# Mutating a helical minibinder against a nuclear transport factor 2 family protein

The target was a bacterial protein of the nuclear transport factor 2 family. The modelled binding site lay mainly on helices and loops near its N-terminus, an alanine-rich surface with several polar and charged residues.

Target sequence: MTTSNSLEVPTPLASYIEAANAGTAAAALAAFSESAVVQDEGAVRRGHEAIREWIEETVGKYQFHITPLDVREAGDHVVVHCQVSGSFPGSPVELDFETITSSSKISHLAIR

Starting binder, 70 residues: PPYAGLSPAERRRARRRERYEGLVARMREMMDLLREALAEGKLSPEDRAEIEAFLARMRTRYESYARALQ

Modelled complex:
Amino acid sequence: MTTSNSLEVPTPLASYIEAANAGTAAAALAAFSESAVVQDEGAVRRGHEAIREWIEETVGKYQFHITPLDVREAGDHVVVHCQVSGSFPGSPVELDFETITSSSKISHLAIR
Amino acid sequence: PPYAGLSPAERRRARRRERYEGLVARMREMMDLLREALAEGKLSPEDRAEIEAFLARMRTRYESYARALQ
């Protein structure tokens, strides 16, 4: 296990990151509740069908590699500051992964 | 209180063990999450195979860390 676990990243988010970095979309999707919401670049994806498409685009097409750098709590969210690299202009960037978990799954993820 | 009465060397070993125990526990939780997805029976054969392969790699790392704690 890598740095994601040593930074107290919430378990379902750590599982998503590990699976995304390994290029395994089905495993990455398993970390999300069926009613989860992902917000990324102003787009909102609701439910597994939309989130799978988002994962395949980010992981498959742009080959996102996510490295957690810091973790902080913000109210009922956990914010994981990450470096994200991939085949997109301006890579690498640093982004905040704002996460709410419910029943040991991601219920909401906002990337800012 | 952890570390009370320990030498510096004993404290270093205790801290290292505590970190490894935390990593092992986190890995177990992630593997349980994936096992639950497999058990639900809602996966295509392709998705199941992908999750099983990923879980197998994670299990190998988990067993290595768990052995180091024994």

All structures and binding changes described here were computed predictions, not measurements. Each design was made from the working design, the best binder so far, and its mutations were carried forward only if it improved on that binder. Residues belong to the binder unless identified as the target's.

## Design 1: E29N/M30L/I51E

The predicted consequence of E29N/M30L/I51E was greatly weakened binding. On the binder's first helix, E29 had hydrogen-bonded to target T11, and M30 had rested against target M1, A14 and S15. On the second, I51 had covered target A26 and A27. The variant had no reliable bound structure. Burying a glutamate against alanines may have been costly, though any of the three mutations could have contributed.

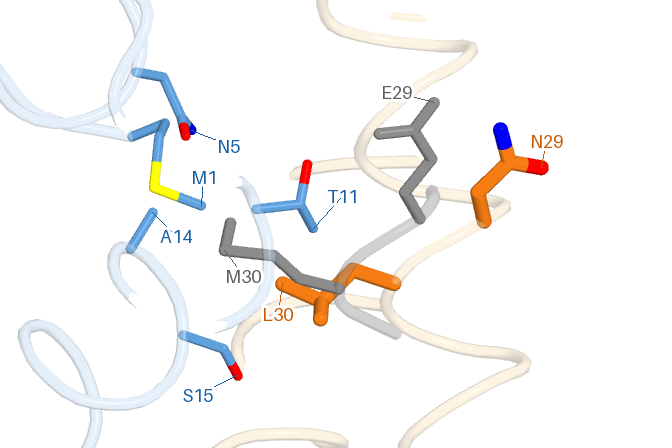
M30L and E29N are overlaid on the earlier pose near target T11, A14 and S15, with old side chains gray, new ones orange and target residues blue. Throughout, dashed lines are the polar contacts of just the one model drawn; a bond that most other predictions lack is treated as absent in the text.

## Design 2: R26W/Y65V

Against the working design, R26W/Y65V ranked far lower for predicted binding. R26, on the first helix, had hydrogen-bonded to the backbone of target V9, and Y65, on the second, to that of target M1. Valine lacks tyrosine's hydroxyl and tryptophan lacks arginine's flexible reach, so both bonds may have been lost, but the new pose was too uncertain to tell.

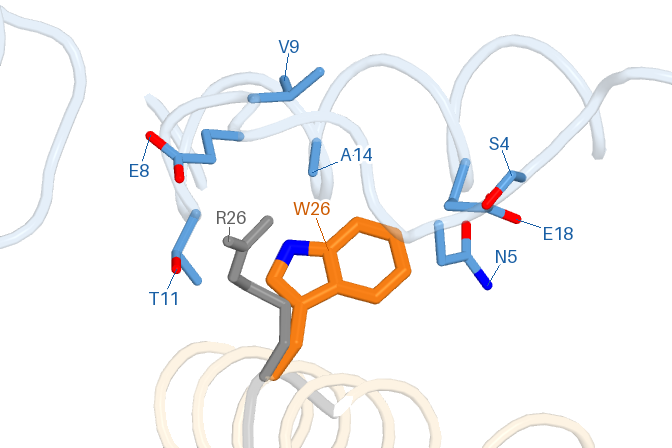
R26W is shown with target V9, T11 and A14.

## Design 3: E50R

With E50R, the binder was expected to bind much worse. E50, on the second helix, had lain against target T24 and A26 and hydrogen-bonded to the backbone of target A25. A carboxylate suits the exposed backbone NH groups at the start of a helix, whereas arginine's side chain cannot accept their hydrogen bonds. That probably explains why this single mutation left no convincing complex.

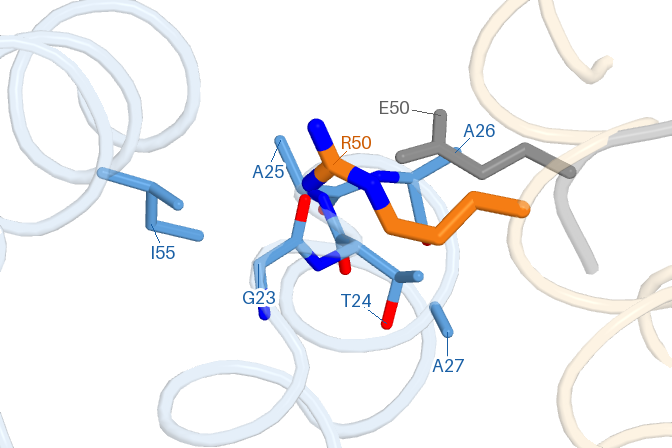
E50R is overlaid on the earlier pose beside target T24, A25 and A26.

## Design 4: D47E/F54W

The binder bearing D47E/F54W was predicted to engage the target far less tightly. On the second helix, D47 had formed a salt bridge with target R52, while F54 had nestled among target E18, A19, A22, T24 and A27. Both mutations kept the chemical class but added size, which suggests limited room, although no trustworthy pose was available to confirm it.

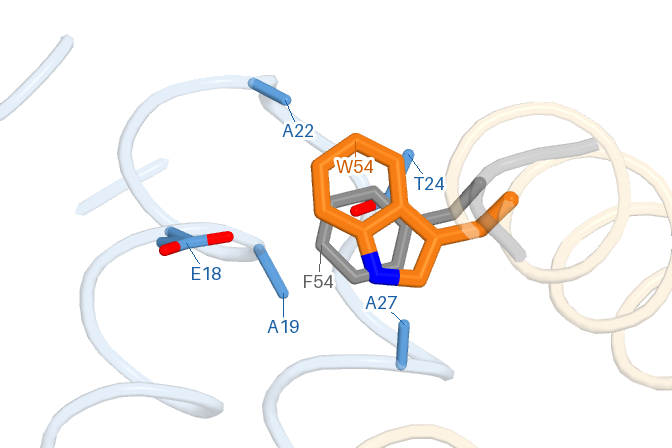
F54W is shown among target E18, A19, A22, T24 and A27.

## Design 5: L23V/F54V

The computed affinity of L23V/F54V trailed the working design's by a wide margin. L23, on the first helix, had only grazed target N5, whereas F54 had covered the target's alanine patch. The variant could not be placed with confidence. Valine may be too short to replace the ring, and it also favors helices less than leucine does.

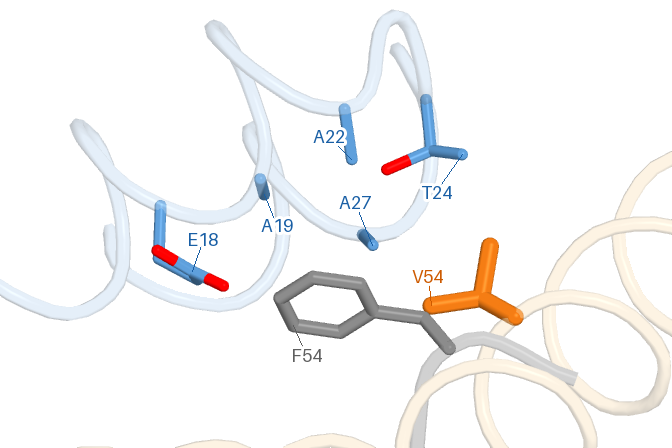
F54V is shown with target A19, A22 and A27.

## Design 6: G22R

After G22R, predicted affinity was higher. G22, on the first helix, had made no lasting contact, but the arginine lay against target L7. L23 and R26 also gained contact with that leucine, R26 hydrogen-bonding to its backbone. Arginine's long hydrocarbon stem plausibly helped hold this target segment, and replacing glycine may have steadied the binder's helix. This became the working design.

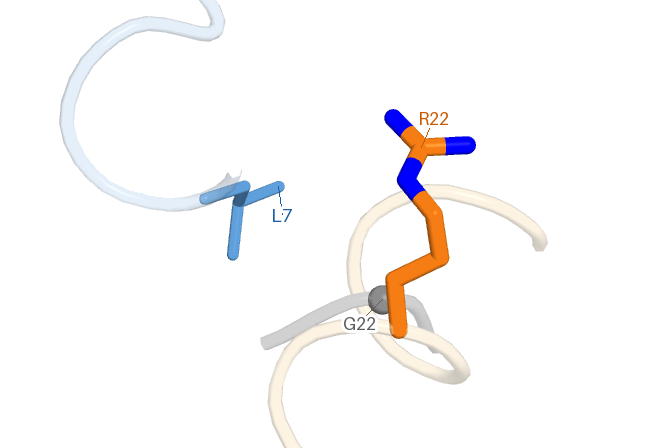
G22R is shown beside target L7.

## Design 7: R19L/E40I/F54W

R19L/E40I/F54W sharply weakened modelled binding. On the first helix, R19 had brushed target L7, and E40 had sat near the like-charged target E34. Any relief from removing that repulsion was not enough to yield a credible complex. Tryptophan at position 54 was again a suspect, though it was never tested alone.

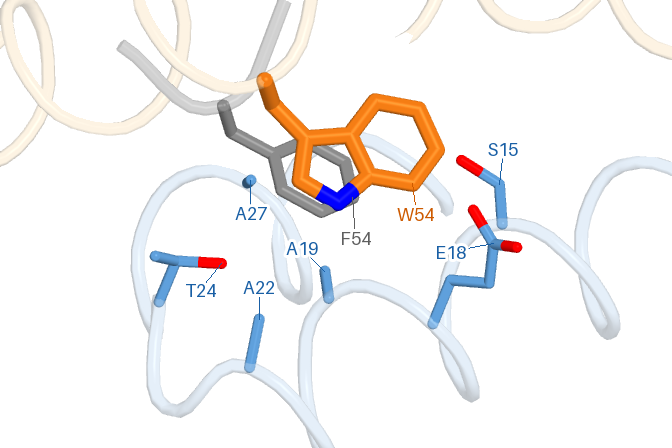
F54W is overlaid on the earlier pose near target E18, A19, A22 and A27.

## Design 8: R26Q/L33I

R26Q/L33I ranked above the working design for predicted binding. Q26 kept hydrogen bonds to target T11 and the backbone of target V9, while giving up arginine's bonds to the backbone of target S6 and L7. Further along the first helix, I33 retained leucine's contacts with target P12 and A30 and exchanged target A31 for K105. L23 lost its packing against target L7. These contacts did not readily explain the gain. Both mutations were carried forward.

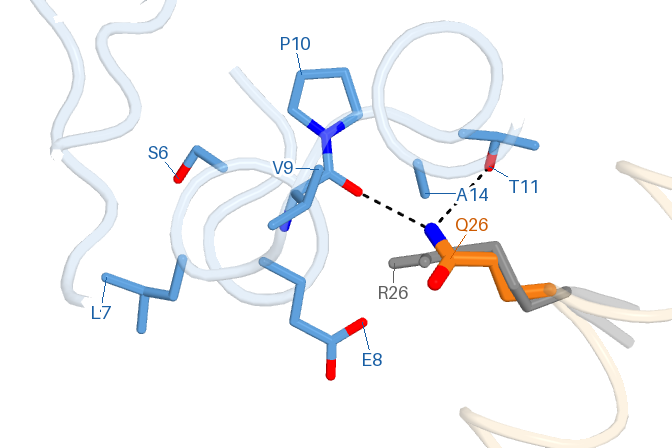
R26Q is shown with target S6, L7, V9 and T11.

## Design 9: Q26R/M30Y

With Q26R/M30Y, binding was expected to be much worse. Q26 had bonded to target V9 and T11, and M30 had fitted against target A14 and S15. No dependable pose emerged. Since earlier designs had accommodated R26, a rigid tyrosine ring crowding the target helix seemed the likelier cause, though this was not isolated.

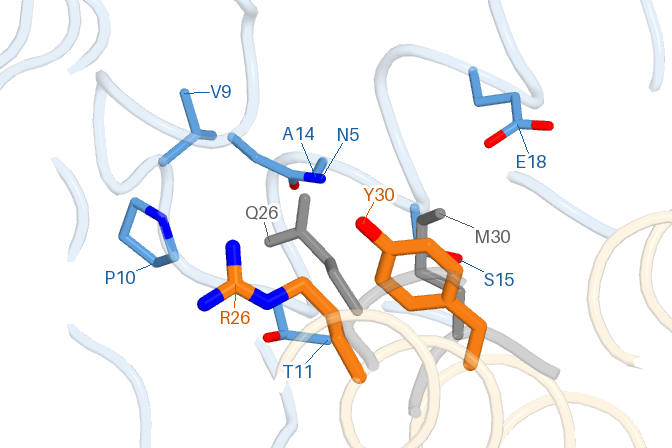
M30Y and Q26R are shown with target V9, T11, A14 and S15.

## Design 10: R22I/Q26R/L34M

The binder carrying R22I/Q26R/L34M was predicted to hold the target less tightly. In the working design, R22 now formed a salt bridge with target E8, whereas I22 made no persistent contact. R26 regained its bonds to the backbone of target S6 and L7, and M34, on the first helix, reached target A30 as well as A27. The added contacts brought no net benefit, perhaps because the lost charge pair mattered more.

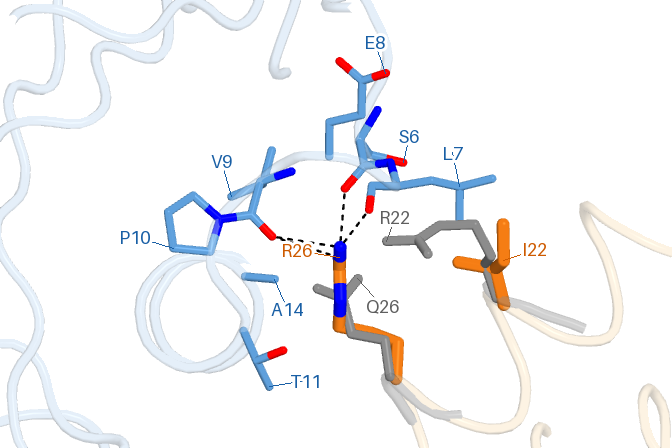
Q26R and R22I are shown with target S6, L7, E8 and V9.

## Design 11: I33E

The predicted affinity conferred by I33E fell far short of the working design's. I33 had sat against target P12, A30 and K105, and its replacement left the binder's placement unresolved. Despite the nearby lysine, this spot appears to need a nonpolar side chain, since proline and alanine offer little to repay stripping water from a carboxylate.

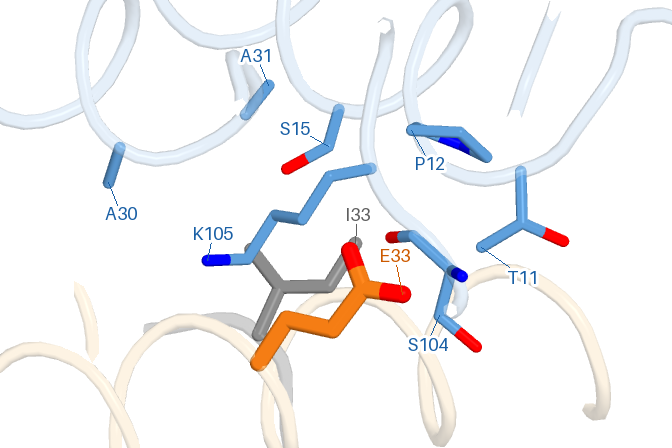
I33E is overlaid on the earlier pose near target P12, A30 and K105.

## Design 12: R22G/F54Q/R61N

After R22G/F54Q/R61N, computed affinity was much lower. Salt bridges disappeared between R22 and target E8 and between R61, on the second helix, and target E18. Q54 still touched target A19 and A27 and hydrogen-bonded to target T24, but lost the ring's contacts with target E18 and A22. The new bond apparently could not offset the combined losses.

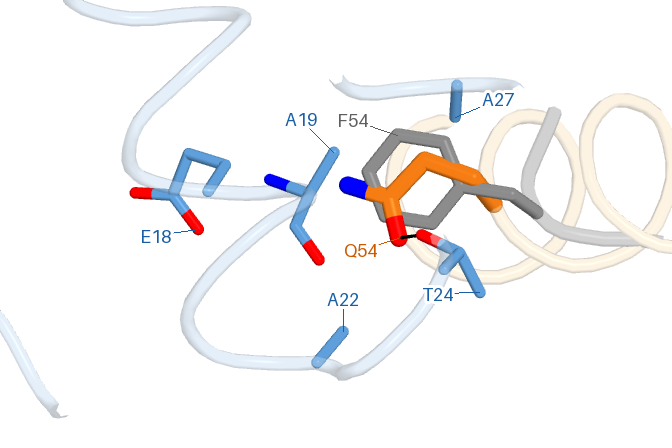
F54Q is shown with target A19, T24 and A27.

## Design 13: R15E/M27Y/E29D

R15E/M27Y/E29D strengthened predicted binding. All three mutations lay on the first helix. M27 had no stable target contact in the working design, whereas Y27 leaned against target E18 and hydrogen-bonded to it. The shorter D29 lost glutamate's hydrogen bond to target T11, and Q26 lost its own bond to that threonine. Position 15 made no regular contact before or after. Tyrosine's hydroxyl pairing with a carboxylate is a plausible explanation, but no design tested it separately. All three entered the working design.

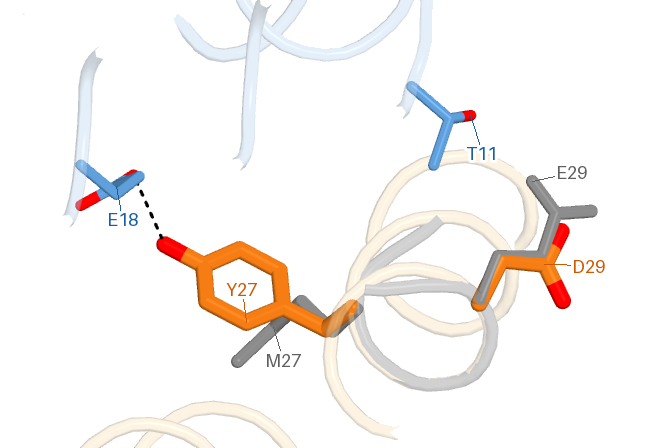
M27Y and E29D are shown with target T11 and E18.

## Design 14: D47L/E50I

D47L/E50I ranked far below the working design for modelled binding. D47 had paired with target R52, and E50 had bonded to the backbone of target A25 and A26. Hydrocarbon side chains can make neither interaction, which may be why no well-defined complex was found.

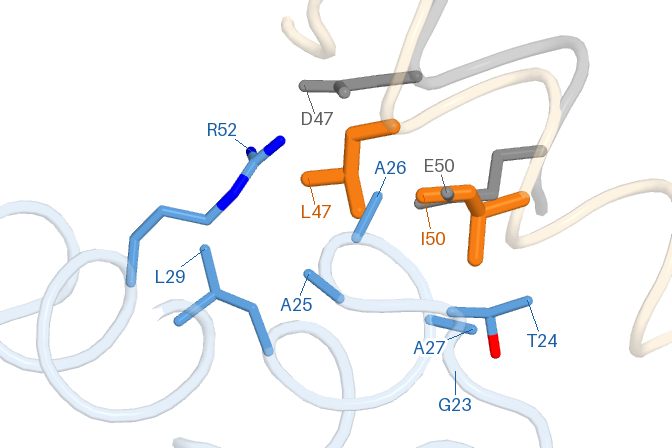
E50I and D47L are overlaid on the earlier pose near target A25, A26 and R52.

## Design 15: D29S/M30R/F54Q

With D29S/M30R/F54Q, the binder was expected to bind far more poorly. D29 had only skimmed target T11, but M30 had covered target A14 and S15, and F54 the target's alanine patch. The new arrangement was uncertain. Placing charged or polar groups at both packing positions probably removed much of the hydrophobic contact.

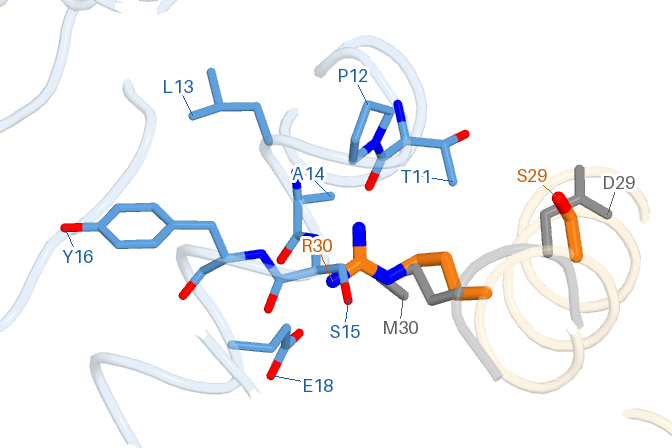
M30R and D29S are overlaid on the earlier pose near target T11, A14 and S15.

## Design 16: R19Y/E50R/F54A

The binder bearing R19Y/E50R/F54A was predicted to engage much less tightly. Y19 made fuller contact with target L7 than arginine had. However, R50 lost glutamate's bonds to the target backbone, and A54 scarcely reached target T24 and A27. E50R had already been damaging alone, and removing the ring likely added to the harm.

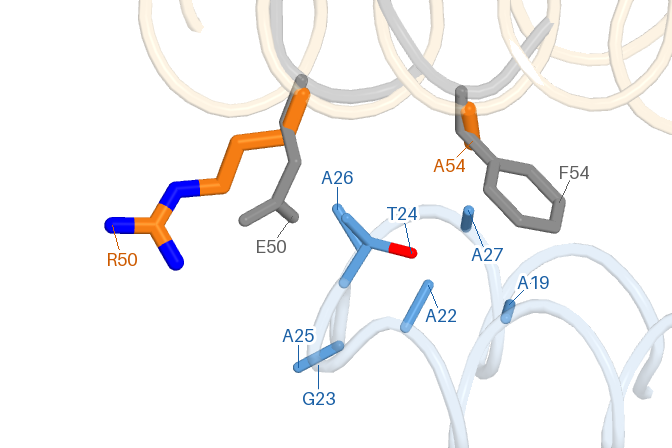
F54A and E50R are shown with target T24, A25, A26 and A27.

## Design 17: L23F

The predicted affinity of L23F roughly equalled the working design's. Leucine had touched target L7, whereas phenylalanine lay against target E18. Y27 lost its hydrogen bond to that glutamate, while Q26 regained one to target T11 and F54 picked up target T24. Gains and losses seemingly cancelled, and L23 was retained.

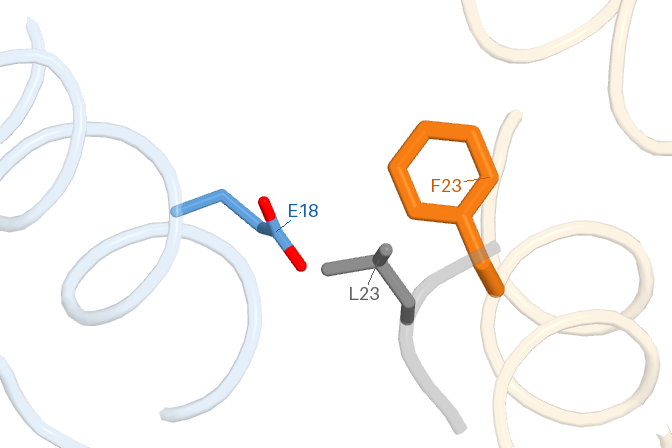
L23F is shown beside target E18, with the old binder overlaid on the new pose.

## Design 18: Q26L/A37W/R61Y

After Q26L/A37W/R61Y, modelled affinity was far lower. Leucine could not reproduce Q26's bond to the backbone of target V9, nor tyrosine R61's salt bridge with target E18. A37, on the first helix, had lightly touched target A30, where tryptophan might not fit. Without a reliable structure or single mutants, these possibilities could not be separated.

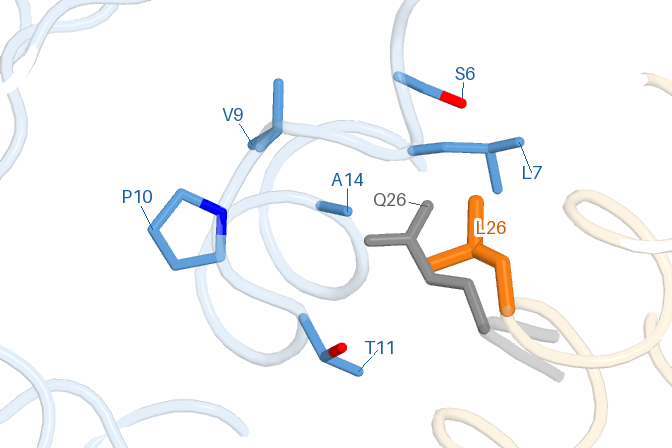
Q26L is shown with target V9, P10 and T11.

## Design 19: D47Y

The predicted result of D47Y was much weaker binding. Y47 lay against target A26 and R52 and hydrogen-bonded to target E56, but the salt bridge with target R52 was gone, and E50 lost contact with target T24. This suggests that a compact negative charge was worth more here than a ring's added surface.

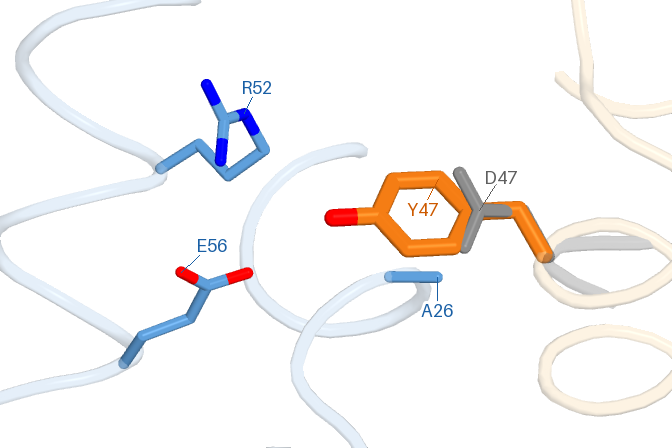
D47Y is shown with target A26, R52 and E56.

## The final design

Design 13 was the best overall, with far better predicted binding than the starting binder. It carried R15E/G22R/R26Q/M27Y/E29D/L33I, all on the first helix, and its interface was modelled with confidence.

Final sequence: PPYAGLSPAERRRAERRERYERLVAQYRDMMDILREALAEGKLSPEDRAEIEAFLARMRTRYESYARALQ

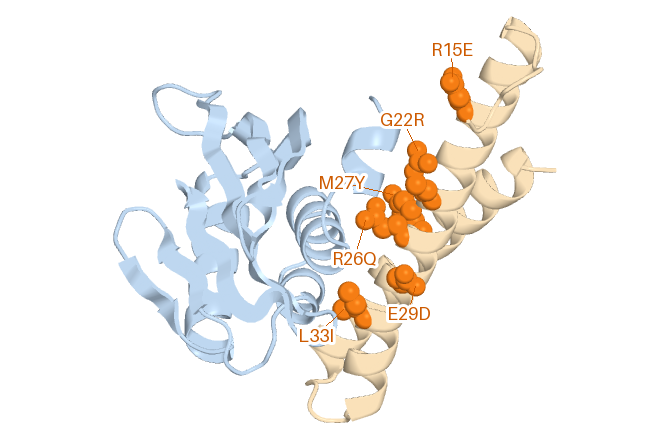
The final complex is shown with the target pale blue, the binder pale orange and side chains that differ from the start as orange spheres.

## What this target wants from a binder

On the second helix, the predictions favor aspartate at 47 facing target R52, and glutamate at 50 accepting hydrogen bonds from the backbone of target A25 and A26. They also favor phenylalanine at 54 on the target's alanine patch, with I51 nearby and R61 paired with target E18, although these three were only mutated alongside other positions.

On the first helix, they favor arginine at 22 near target L7 and E8, and a nonpolar residue such as isoleucine at 33 against target P12. Evidence from combined mutations supports glutamine at 26 for the backbone of target V9, tyrosine at 27 for target E18, and flexible methionine at 30 over target A14 and S15. Position 23 accepted either leucine or phenylalanine.

The predictions argue against removing the acids at 47 and 50, putting charge into the nonpolar contacts, or changing the size or polarity of F54 and M30. Extra contacts alone did not reliably improve predicted binding.